# Substitutions in a nanobody modelled against a GNAT family acetyltransferase

The target was a GNAT family acetyltransferase from Cellulophaga.

Target sequence: MIEIKEITAEETYPLRHEVMYPNHPFEYIKLPKDQEGKHFAVVNNAKNVTVVSLFFENDNAQFRKLATLESEQGKGYASKLLDFIIAYAKTKNAKKLWCNARVNKTNYYKKFGLKETHKTYTEAGIDFIILEMDLI

Starting nanobody (VHH), numbered sequentially along the chain: QVQLVESGGGLVQPGGSLRLSCAASGFAFGDSFMTWVRQAPGKGPEWIAVIFGDGSIYRTDSTKGRFTISRDNAKNTLYLQMTSLKPEDTALYYCAKGTFRGGGRDYRGPGTQVTVSS

Predicted complex (target, then binder):
Amino acid sequence: MIEIKEITAEETYPLRHEVMYPNHPFEYIKLPKDQEGKHFAVVNNAKNVTVVSLFFENDNAQFRKLATLESEQGKGYASKLLDFIIAYAKTKNAKKLWCNARVNKTNYYKKFGLKETHKTYTEAGIDFIILEMDLI
Amino acid sequence: QVQLVESGGGLVQPGGSLRLSCAASGFAFGDSFMTWVRQAPGKGPEWIAVIFGDGSIYRTDSTKGRFTISRDNAKNTLYLQMTSLKPEDTALYYCAKGTFRGGGRDYRGPGTQVTVSS
């Protein structure tokens, strides 16, 4: 059975490291506000297969570090988790949901109603754009 | 027009059980994911459980497995089975329809009161 569970920040770290930054020191994957965030996983057979972290600030919500275990990709788990966090943020009365998206992944996020902003930047050789959607 | 109407709340002693219902109309119920949310006096809303169209679920750890979400698509009805109720479960319980992608408000019902007291 597939479940979504709220998890600790620490429980997201293996997937953040393995999927996003396998060649970086483990400290690289930690976020300064991890202890203030809400963290969720798609769980299959007692194993976290997709994770995401959600942060609330100034009536807005940001999601970060959406990562799916490579062997479990292409099964719709990330999409299910995104649908979940959009609805969760609305229940918490957030006005806007936003993220830092790799430019080559923007079409995926647009399917959920996220729209490109004018804010772009490059970090560690990777191009990013801020995407956002109104929740109200 | 989307309508959600909860029922089944009331006064119950600690250790008791209740089954909440949420009657839904005005949308394709079987395609929507549905949620139960509770709000105790003076506290923010707490997301209790979610059920997706494919039957997959989320449950908050705070209820420690005592609450079970289910749905009957033929009757357009969402359920929350609550067992081993405790005073801290006292709250207004309401259901909500998950929105389509692209934003917009979630639809929620007016809620049903659950009071756990001796």
């Amino acid at each position: 059975m597939i479940e979504i569970k709220e998890i600790t920040a620490e429980e997201t770290y293996p997937l953040r490291h393995e999927v996003m930054y396998p060649n970086h020191p483990f400290e690289y994957i930690k976020l300064p506000k991890d202890q203030e965030g809400k963290h969720f996983a798609v769980v299959n057979n007692a194993k976290n297969v997709t994770v995401v972290s959600l942060f609330f600030e100034n009536d807005n919500a940001q999601f970060r570090k959406l990562a799916t275990l490579e062997s479990e990709q292409g099964k719709g788990y990330a999409s299910k988790l995104l649908d979940f966090i959009i609805a969760y943020a609305k229940t918490k009365n957030a006005k806007k949901l936003w993220c830092n998206a790799r430019v080559n992944k923007t079409n995926y996020y647009k399917k959920f109603g996220l729209k490109e902003t004018h804010k772009t930047y490059t970090e560690a050789g990777i191009d990013f754009i801020i995407l956002e959607m109104d929740l109200i | 027009q989307v309508q959600l109407v909860e029922s089944g709340g009331g006064l119950v002693q600690p250790g008791g059980s209740l089954r909440l219902s949420c009657a839904a109309s005005g949308f394709a119920f079987g395609d929507s994911f549905m949620t139960w949310v509770r709000q105790a006096p003076g506290k923010g809303p707490e997301w209790i459980a979610v059920i997706f169209g494919d039957g997959s679920i989320y449950r908050t750890d705070s209820t420690k497995g005592r609450f079970t979400i289910s749905r009957d698509n033929a009757k357009n009805t969402l359920y929350l089975q609550m067992t081993s109720l405790k005073p801290e479960d006292t709250a207004l319980y309401y259901c909500a329809k998950g929105t389509f992608r692209g934003g917009g408000r979630d639809y929620r019902g007016p809620g049903t009161q659950v009071t756990v007291s001796s």

All structures and outcomes described here were predicted by computation, and none was measured.

## 1. Y58F, G98E and F100P

The mutant combining Y58F in CDR2 with G98E and F100P in CDR3 was predicted to boost binding greatly and became the current lead. F58 lay against target I4 and F84, as tyrosine had. E98 reached target A87, where glycine had made no stable contact. F100 had only grazed target K90, whereas P100 rested on the helical residues D83 and I86. The closer fit of CDR3 offered a plausible explanation, although no substitution was tested alone.

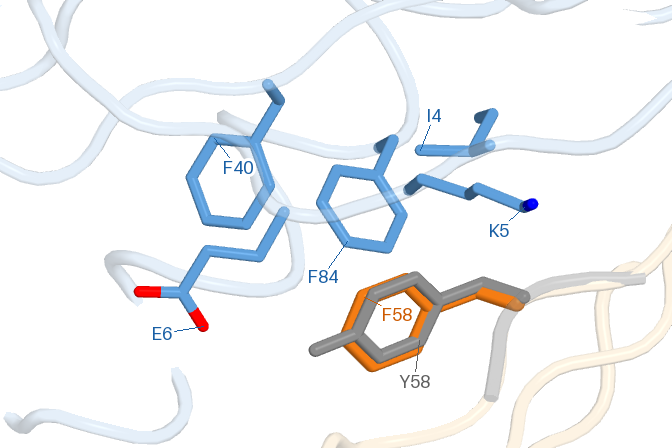
Y58F beside target I4, E6 and F84, with the old side chain in gray, the new one in orange and target residues in blue. Dashes in these pictures mark polar contacts in a single prediction; the text counts only contacts that most of the models share.

## 2. F58G and D106L

Adding F58G and the CDR3 substitution D106L gave a better predicted binder, and both were carried forward. Glycine gave up the ring's packing against target I4 and F84, while L106 replaced a salt bridge to target K90 with packing against that lysine. In the binder's framework, V37 gained contact with target T91, and the backbone of P45 hydrogen-bonded to target K92. The nanobody may have settled differently, trading local contacts for others farther away.

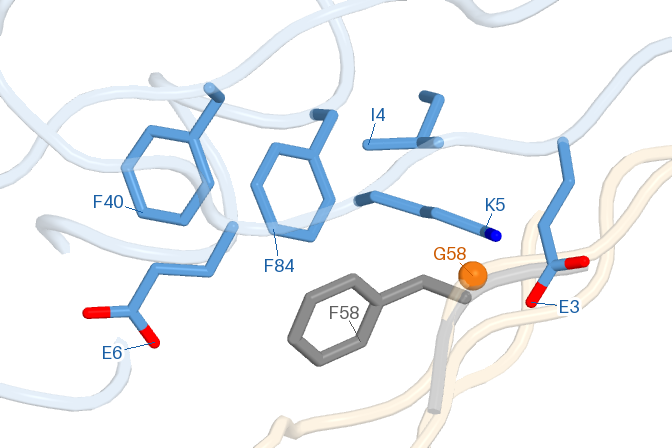
F58G beside target E3, I4 and F84.

## 3. F52E and G104I

F52E in CDR2, together with G104I in CDR3, was predicted to impair binding severely. In the current lead, F52 lay against target I4 and K80, and G104 skirted target K90, D134 and L135. The mutant could not be placed reliably on the target. A charge in place of a nonpolar ring may have been costly, but so may a branched side chain in the loop.

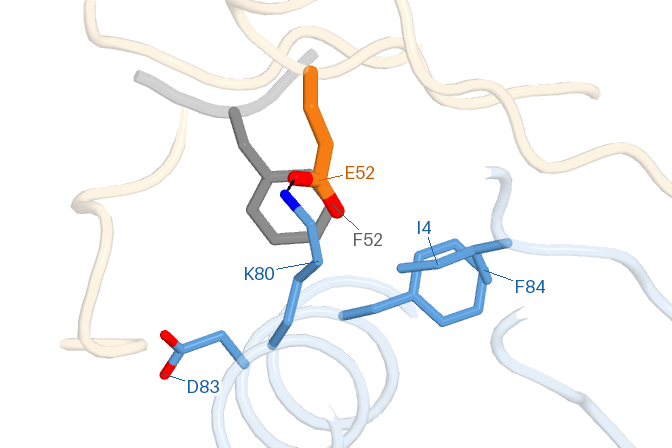
F52E among target I4, K80, D83 and F84.

## 4. G58Y

Restoring the starting tyrosine with G58Y was predicted to be strongly deleterious. Where glycine had only brushed target E3 and I4, the ring packed against I4 and F84, and binder W47 added contacts with target A87 and T91. These extra contacts did not explain the loss. One possibility was that glycine allowed a backbone shape or an approach that tyrosine hindered.

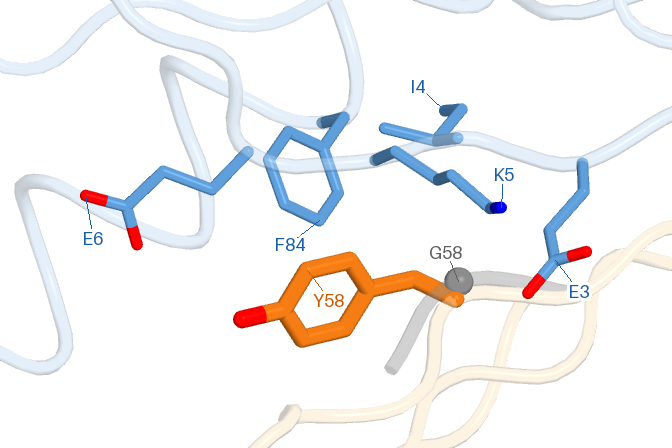
G58Y beside target E3, I4 and F84.

## 5. G58Y and R105P

Pairing G58Y with R105P in CDR3 produced a far poorer predicted binder than the current lead. Y58 again met target I4 and F84, while proline lost the arginine's marginal contact with target L135 and I136. Because G58Y alone had already caused a large decline, little could be inferred about R105P except that it offered no rescue.

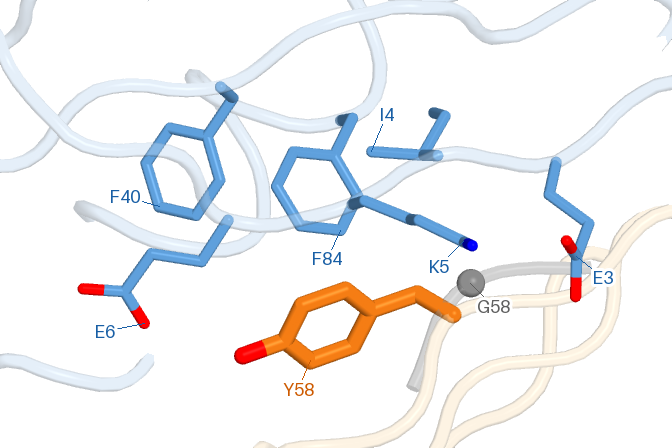
G58Y in the double mutant, with target I4, F40 and F84.

## 6. R101W

The CDR3 substitution R101W was predicted to diminish binding sharply. Arginine had formed a salt bridge with target D83 while leaning on target F112. Tryptophan touched target S79, K111 and F112 and made a backbone hydrogen bond to D83, but it could not pair with the acid's charge. Broader packing was apparently a poor exchange for the salt bridge.

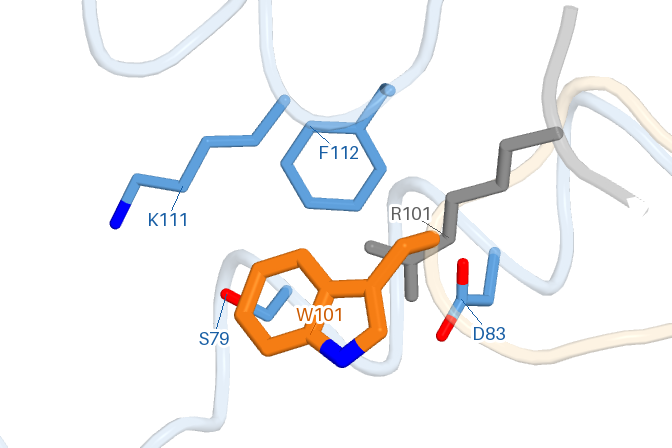
R101W with target S79, D83, K111 and F112, the old binder superimposed on the new pose.

## 7. F33M, G58R and R105H

The mutant carrying F33M, G58R and R105H was a much poorer predicted binder. In the current lead, F33 of CDR1 covered target D83, F84 and A87, whereas G58 and R105 made only glancing contacts. No dependable model of the new complex emerged. Loss of the ring from the target helix was a reasonable suspect, but its effect could not be separated from the others.

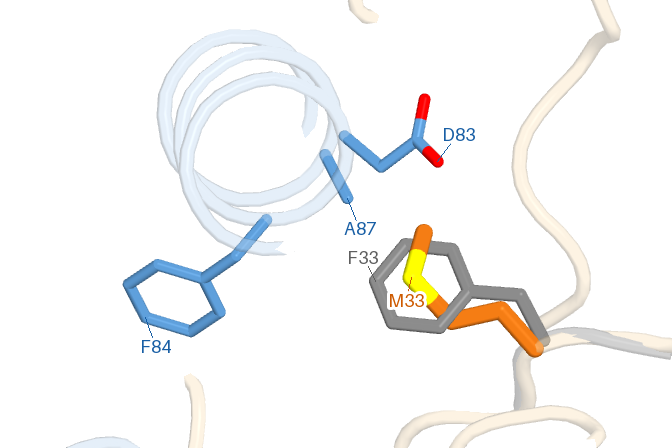
F33M with target D83, F84 and A87, the mutant superimposed on the earlier design's pose.

## 8. F52L

F52L was predicted to impair binding. Leucine kept the contact with target K80 but no longer reached target I4, and binder S56 lost its hydrogen bond to K80. Hydrophobicity alone seemed insufficient here, since the longer, flatter phenyl ring had spanned both target residues.

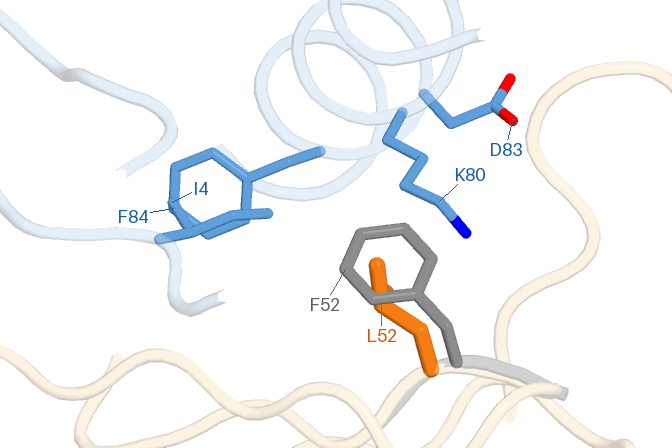
F52L among target I4, K80, D83 and F84.

## 9. G102K

G102K in CDR3 was predicted to improve binding, and this mutant became the current lead. Glycine had lain loosely near target F112, G113 and M133, whereas K102 hydrogen-bonded through its backbone to target K90. Binder T99 also gained a backbone hydrogen bond to K90, and P100 and R101 added packing against target I86 and D83, respectively. The lysine formed no salt bridge, so the benefit probably came from a better seating of the loop.

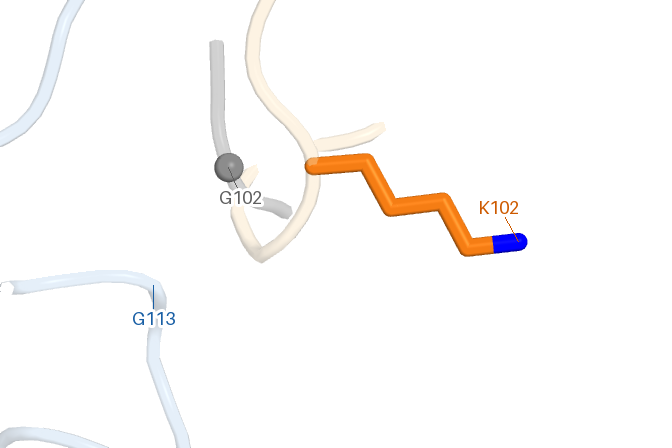
G102K near target G113.

## 10. F52Q and P100V

Together, F52Q and P100V were predicted to be highly deleterious. Glutamine exchanged the ring's packing against target I4 and K80 for a hydrogen bond to the K80 backbone. Valine retained proline's contacts with target D83 and I86. The contacts therefore pointed toward position 52, although losing proline's rigidity may also have mattered.

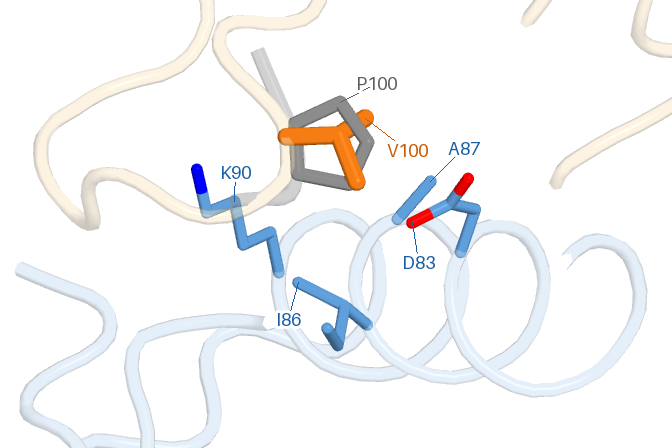
P100V beside target D83, I86, A87 and K90.

## 11. S56Q

The CDR2 substitution S56Q yielded a poorer predicted binder. Glutamine preserved serine's hydrogen bond to target K80 and its contact with target I2, but lost that with M1. A short side chain may have supplied the same bond at a lower cost in flexibility.

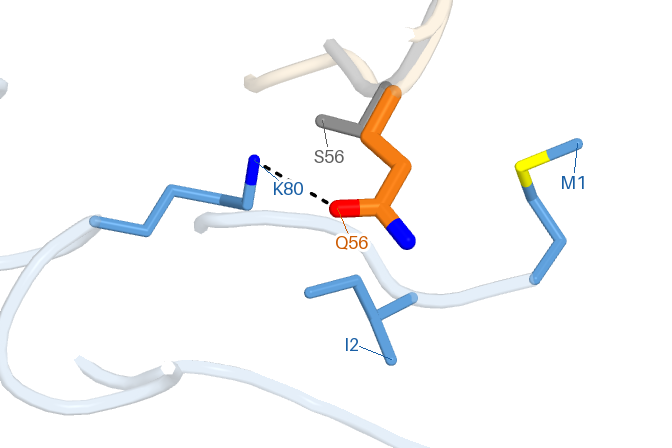
S56Q beside target M1, I2 and K80.

## 12. R59L

R59L in CDR2 was predicted to be neutral and was not carried forward. The salt bridge to target E3 disappeared, and leucine scarcely reached target I4. Other contacts shifted in both directions: binder G104 gained a backbone hydrogen bond with target D134, while T99 lost its bond to target K90. The salt bridge was apparently either dispensable or offset by these adjustments.

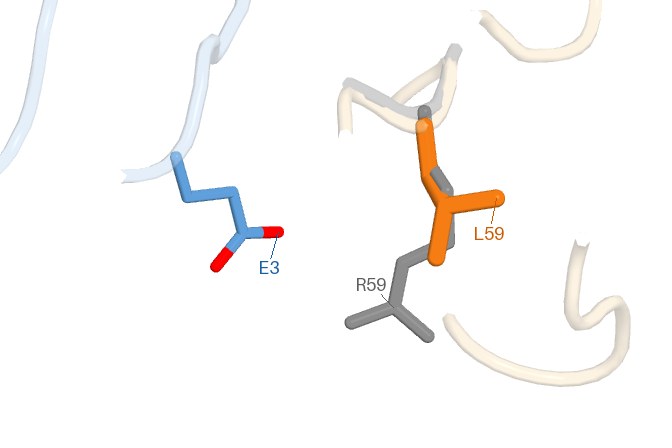
R59L near target E3.

## 13. S56G, G58N and P100Y

Combining S56G, G58N and P100Y was predicted to diminish binding greatly. G56 lacked serine's hydrogen bond to target K80 and its contacts with M1 and I2, while N58 met target Y88. Y100 kept proline's partners, target D83 and I86, and extended to A87 and K90. The whole nanobody sat differently, so these new contacts belonged to another arrangement, and no single substitution could be blamed.

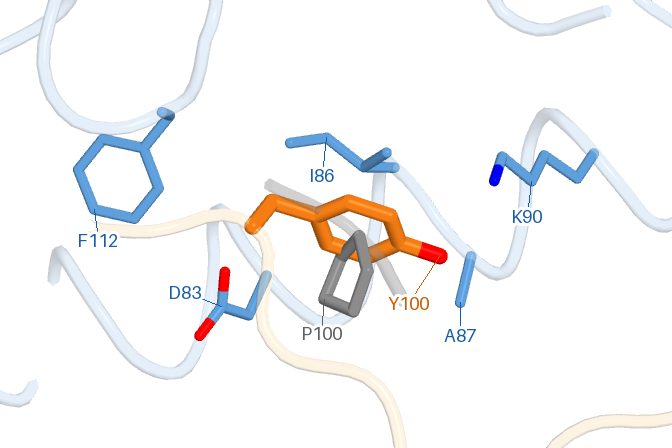
P100Y among target D83, I86, A87, K90 and F112.

## 14. F52T

With F52T, the nanobody became a far poorer predicted binder. Threonine held neither I4 nor K80 of the target. Binder F33 also lost target F84 and A87, and S56 lost its hydrogen bond to K80. The decline exceeded that with leucine, suggesting that nonpolar bulk at position 52 supported the neighbouring contacts as well as its own.

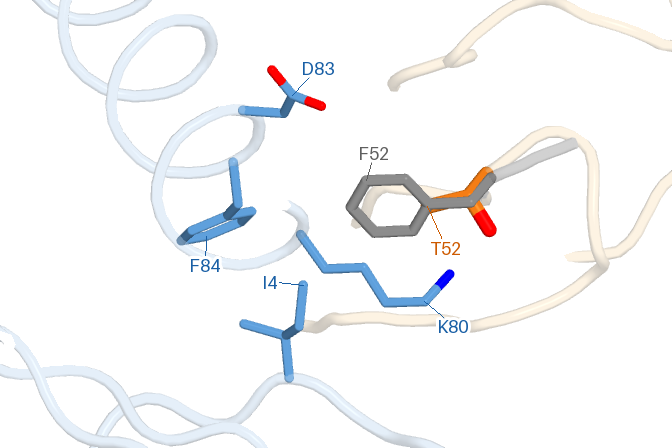
F52T among target I4, K80, D83 and F84.

## 15. D54Y

D54Y in CDR2 was predicted to be severely deleterious. Aspartate had formed a salt bridge with target K80, and the mutant had no trustworthy binding orientation. Loss of the charge pair was a likely cause, perhaps compounded by the bulk of the ring.

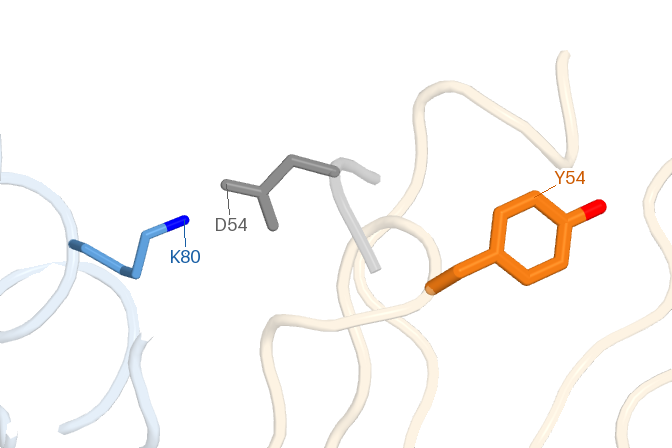
D54Y near target K80, the mutant superimposed on the earlier design's pose.

## 16. G58W

G58W was predicted to diminish binding. Unlike glycine, tryptophan packed against target I4 and F84, and binder W47 and F52 gained contacts. However, framework V37 and P45 lost their hold on target T91 and K92. That exchange could not be the whole account of position 58, because the smaller tyrosine had fared worse without those losses.

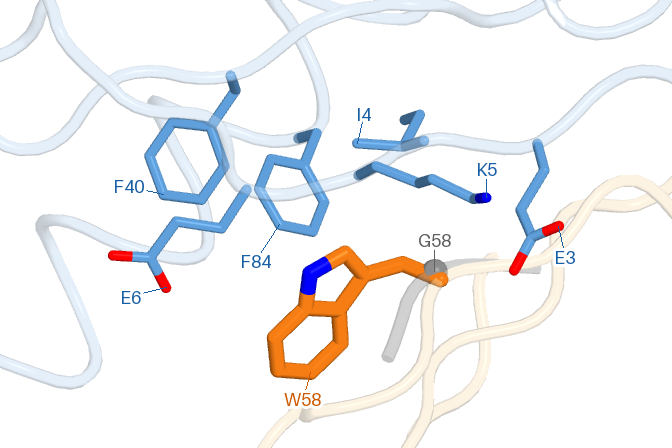
G58W beside target I4, F40 and F84.

## 17. G55I and P100F

G55I in CDR2, combined with P100F, was predicted to impair binding greatly. G55 had only brushed target M1, while P100 had rested on target D83 and I86. The modelled complex was too uncertain for new contacts to be assigned. Glycine and proline both have unusual backbone preferences, so either replacement could have distorted its loop.

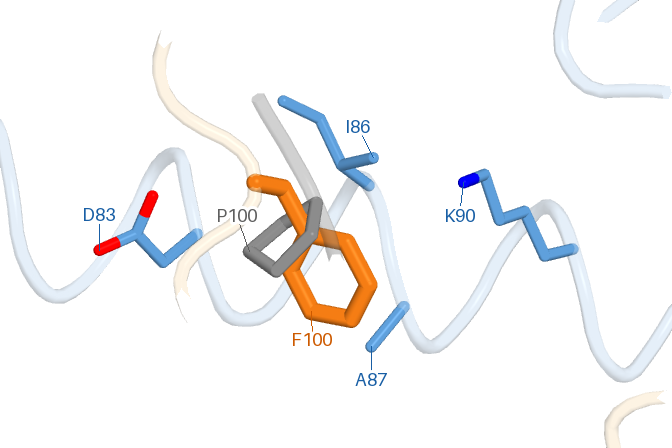
P100F beside target D83, I86, A87 and K90.

## What the predictions favored

The best design was mutant 9, a far better predicted binder than the start, with a confidently modelled interface. It carried Y58G, G98E, F100P, G102K and D106L.

Final sequence: QVQLVESGGGLVQPGGSLRLSCAASGFAFGDSFMTWVRQAPGKGPEWIAVIFGDGSIGRTDSTKGRFTISRDNAKNTLYLQMTSLKPEDTALYYCAKETPRKGGRLYRGPGTQVTVSS

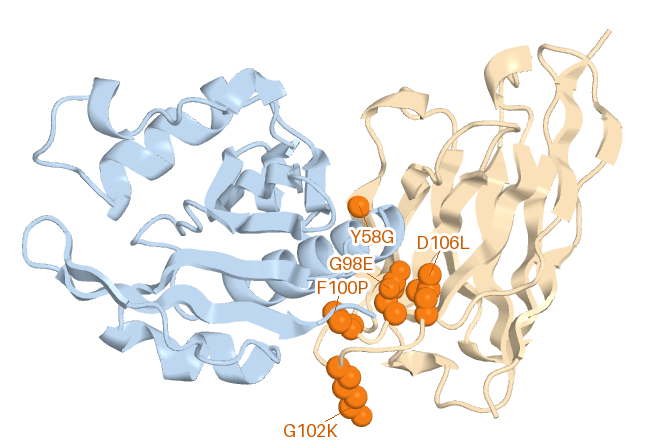
The final complex, with the target in pale blue, the binder in pale orange and side chains that differ from the start as orange spheres.

The predictions favored nonpolar coverage of the target helix running from K80 to K92. Binder F33, W47 and V50 gathered around target F84, and F52 bridged target K80 and I4. They also favored complementary charges at two sites, an acid at binder position 54 for target K80 and arginine at 101 for target D83, with a short hydrogen-bonding serine at 56. The charge at 59 appeared to matter less.

Elsewhere in the binder, the preferred residues were glycine at 58 and lysine at 102, in a design whose CDR3 backbone engaged target K90. E98, P100 and L106 belonged to favorable combinations, although their separate contributions remained unknown. The predictions argued against smaller or polar residues at 52, aromatic replacements for the charges at 54 and 101, and tyrosine or tryptophan at 58, even where a larger side chain touched more of the target.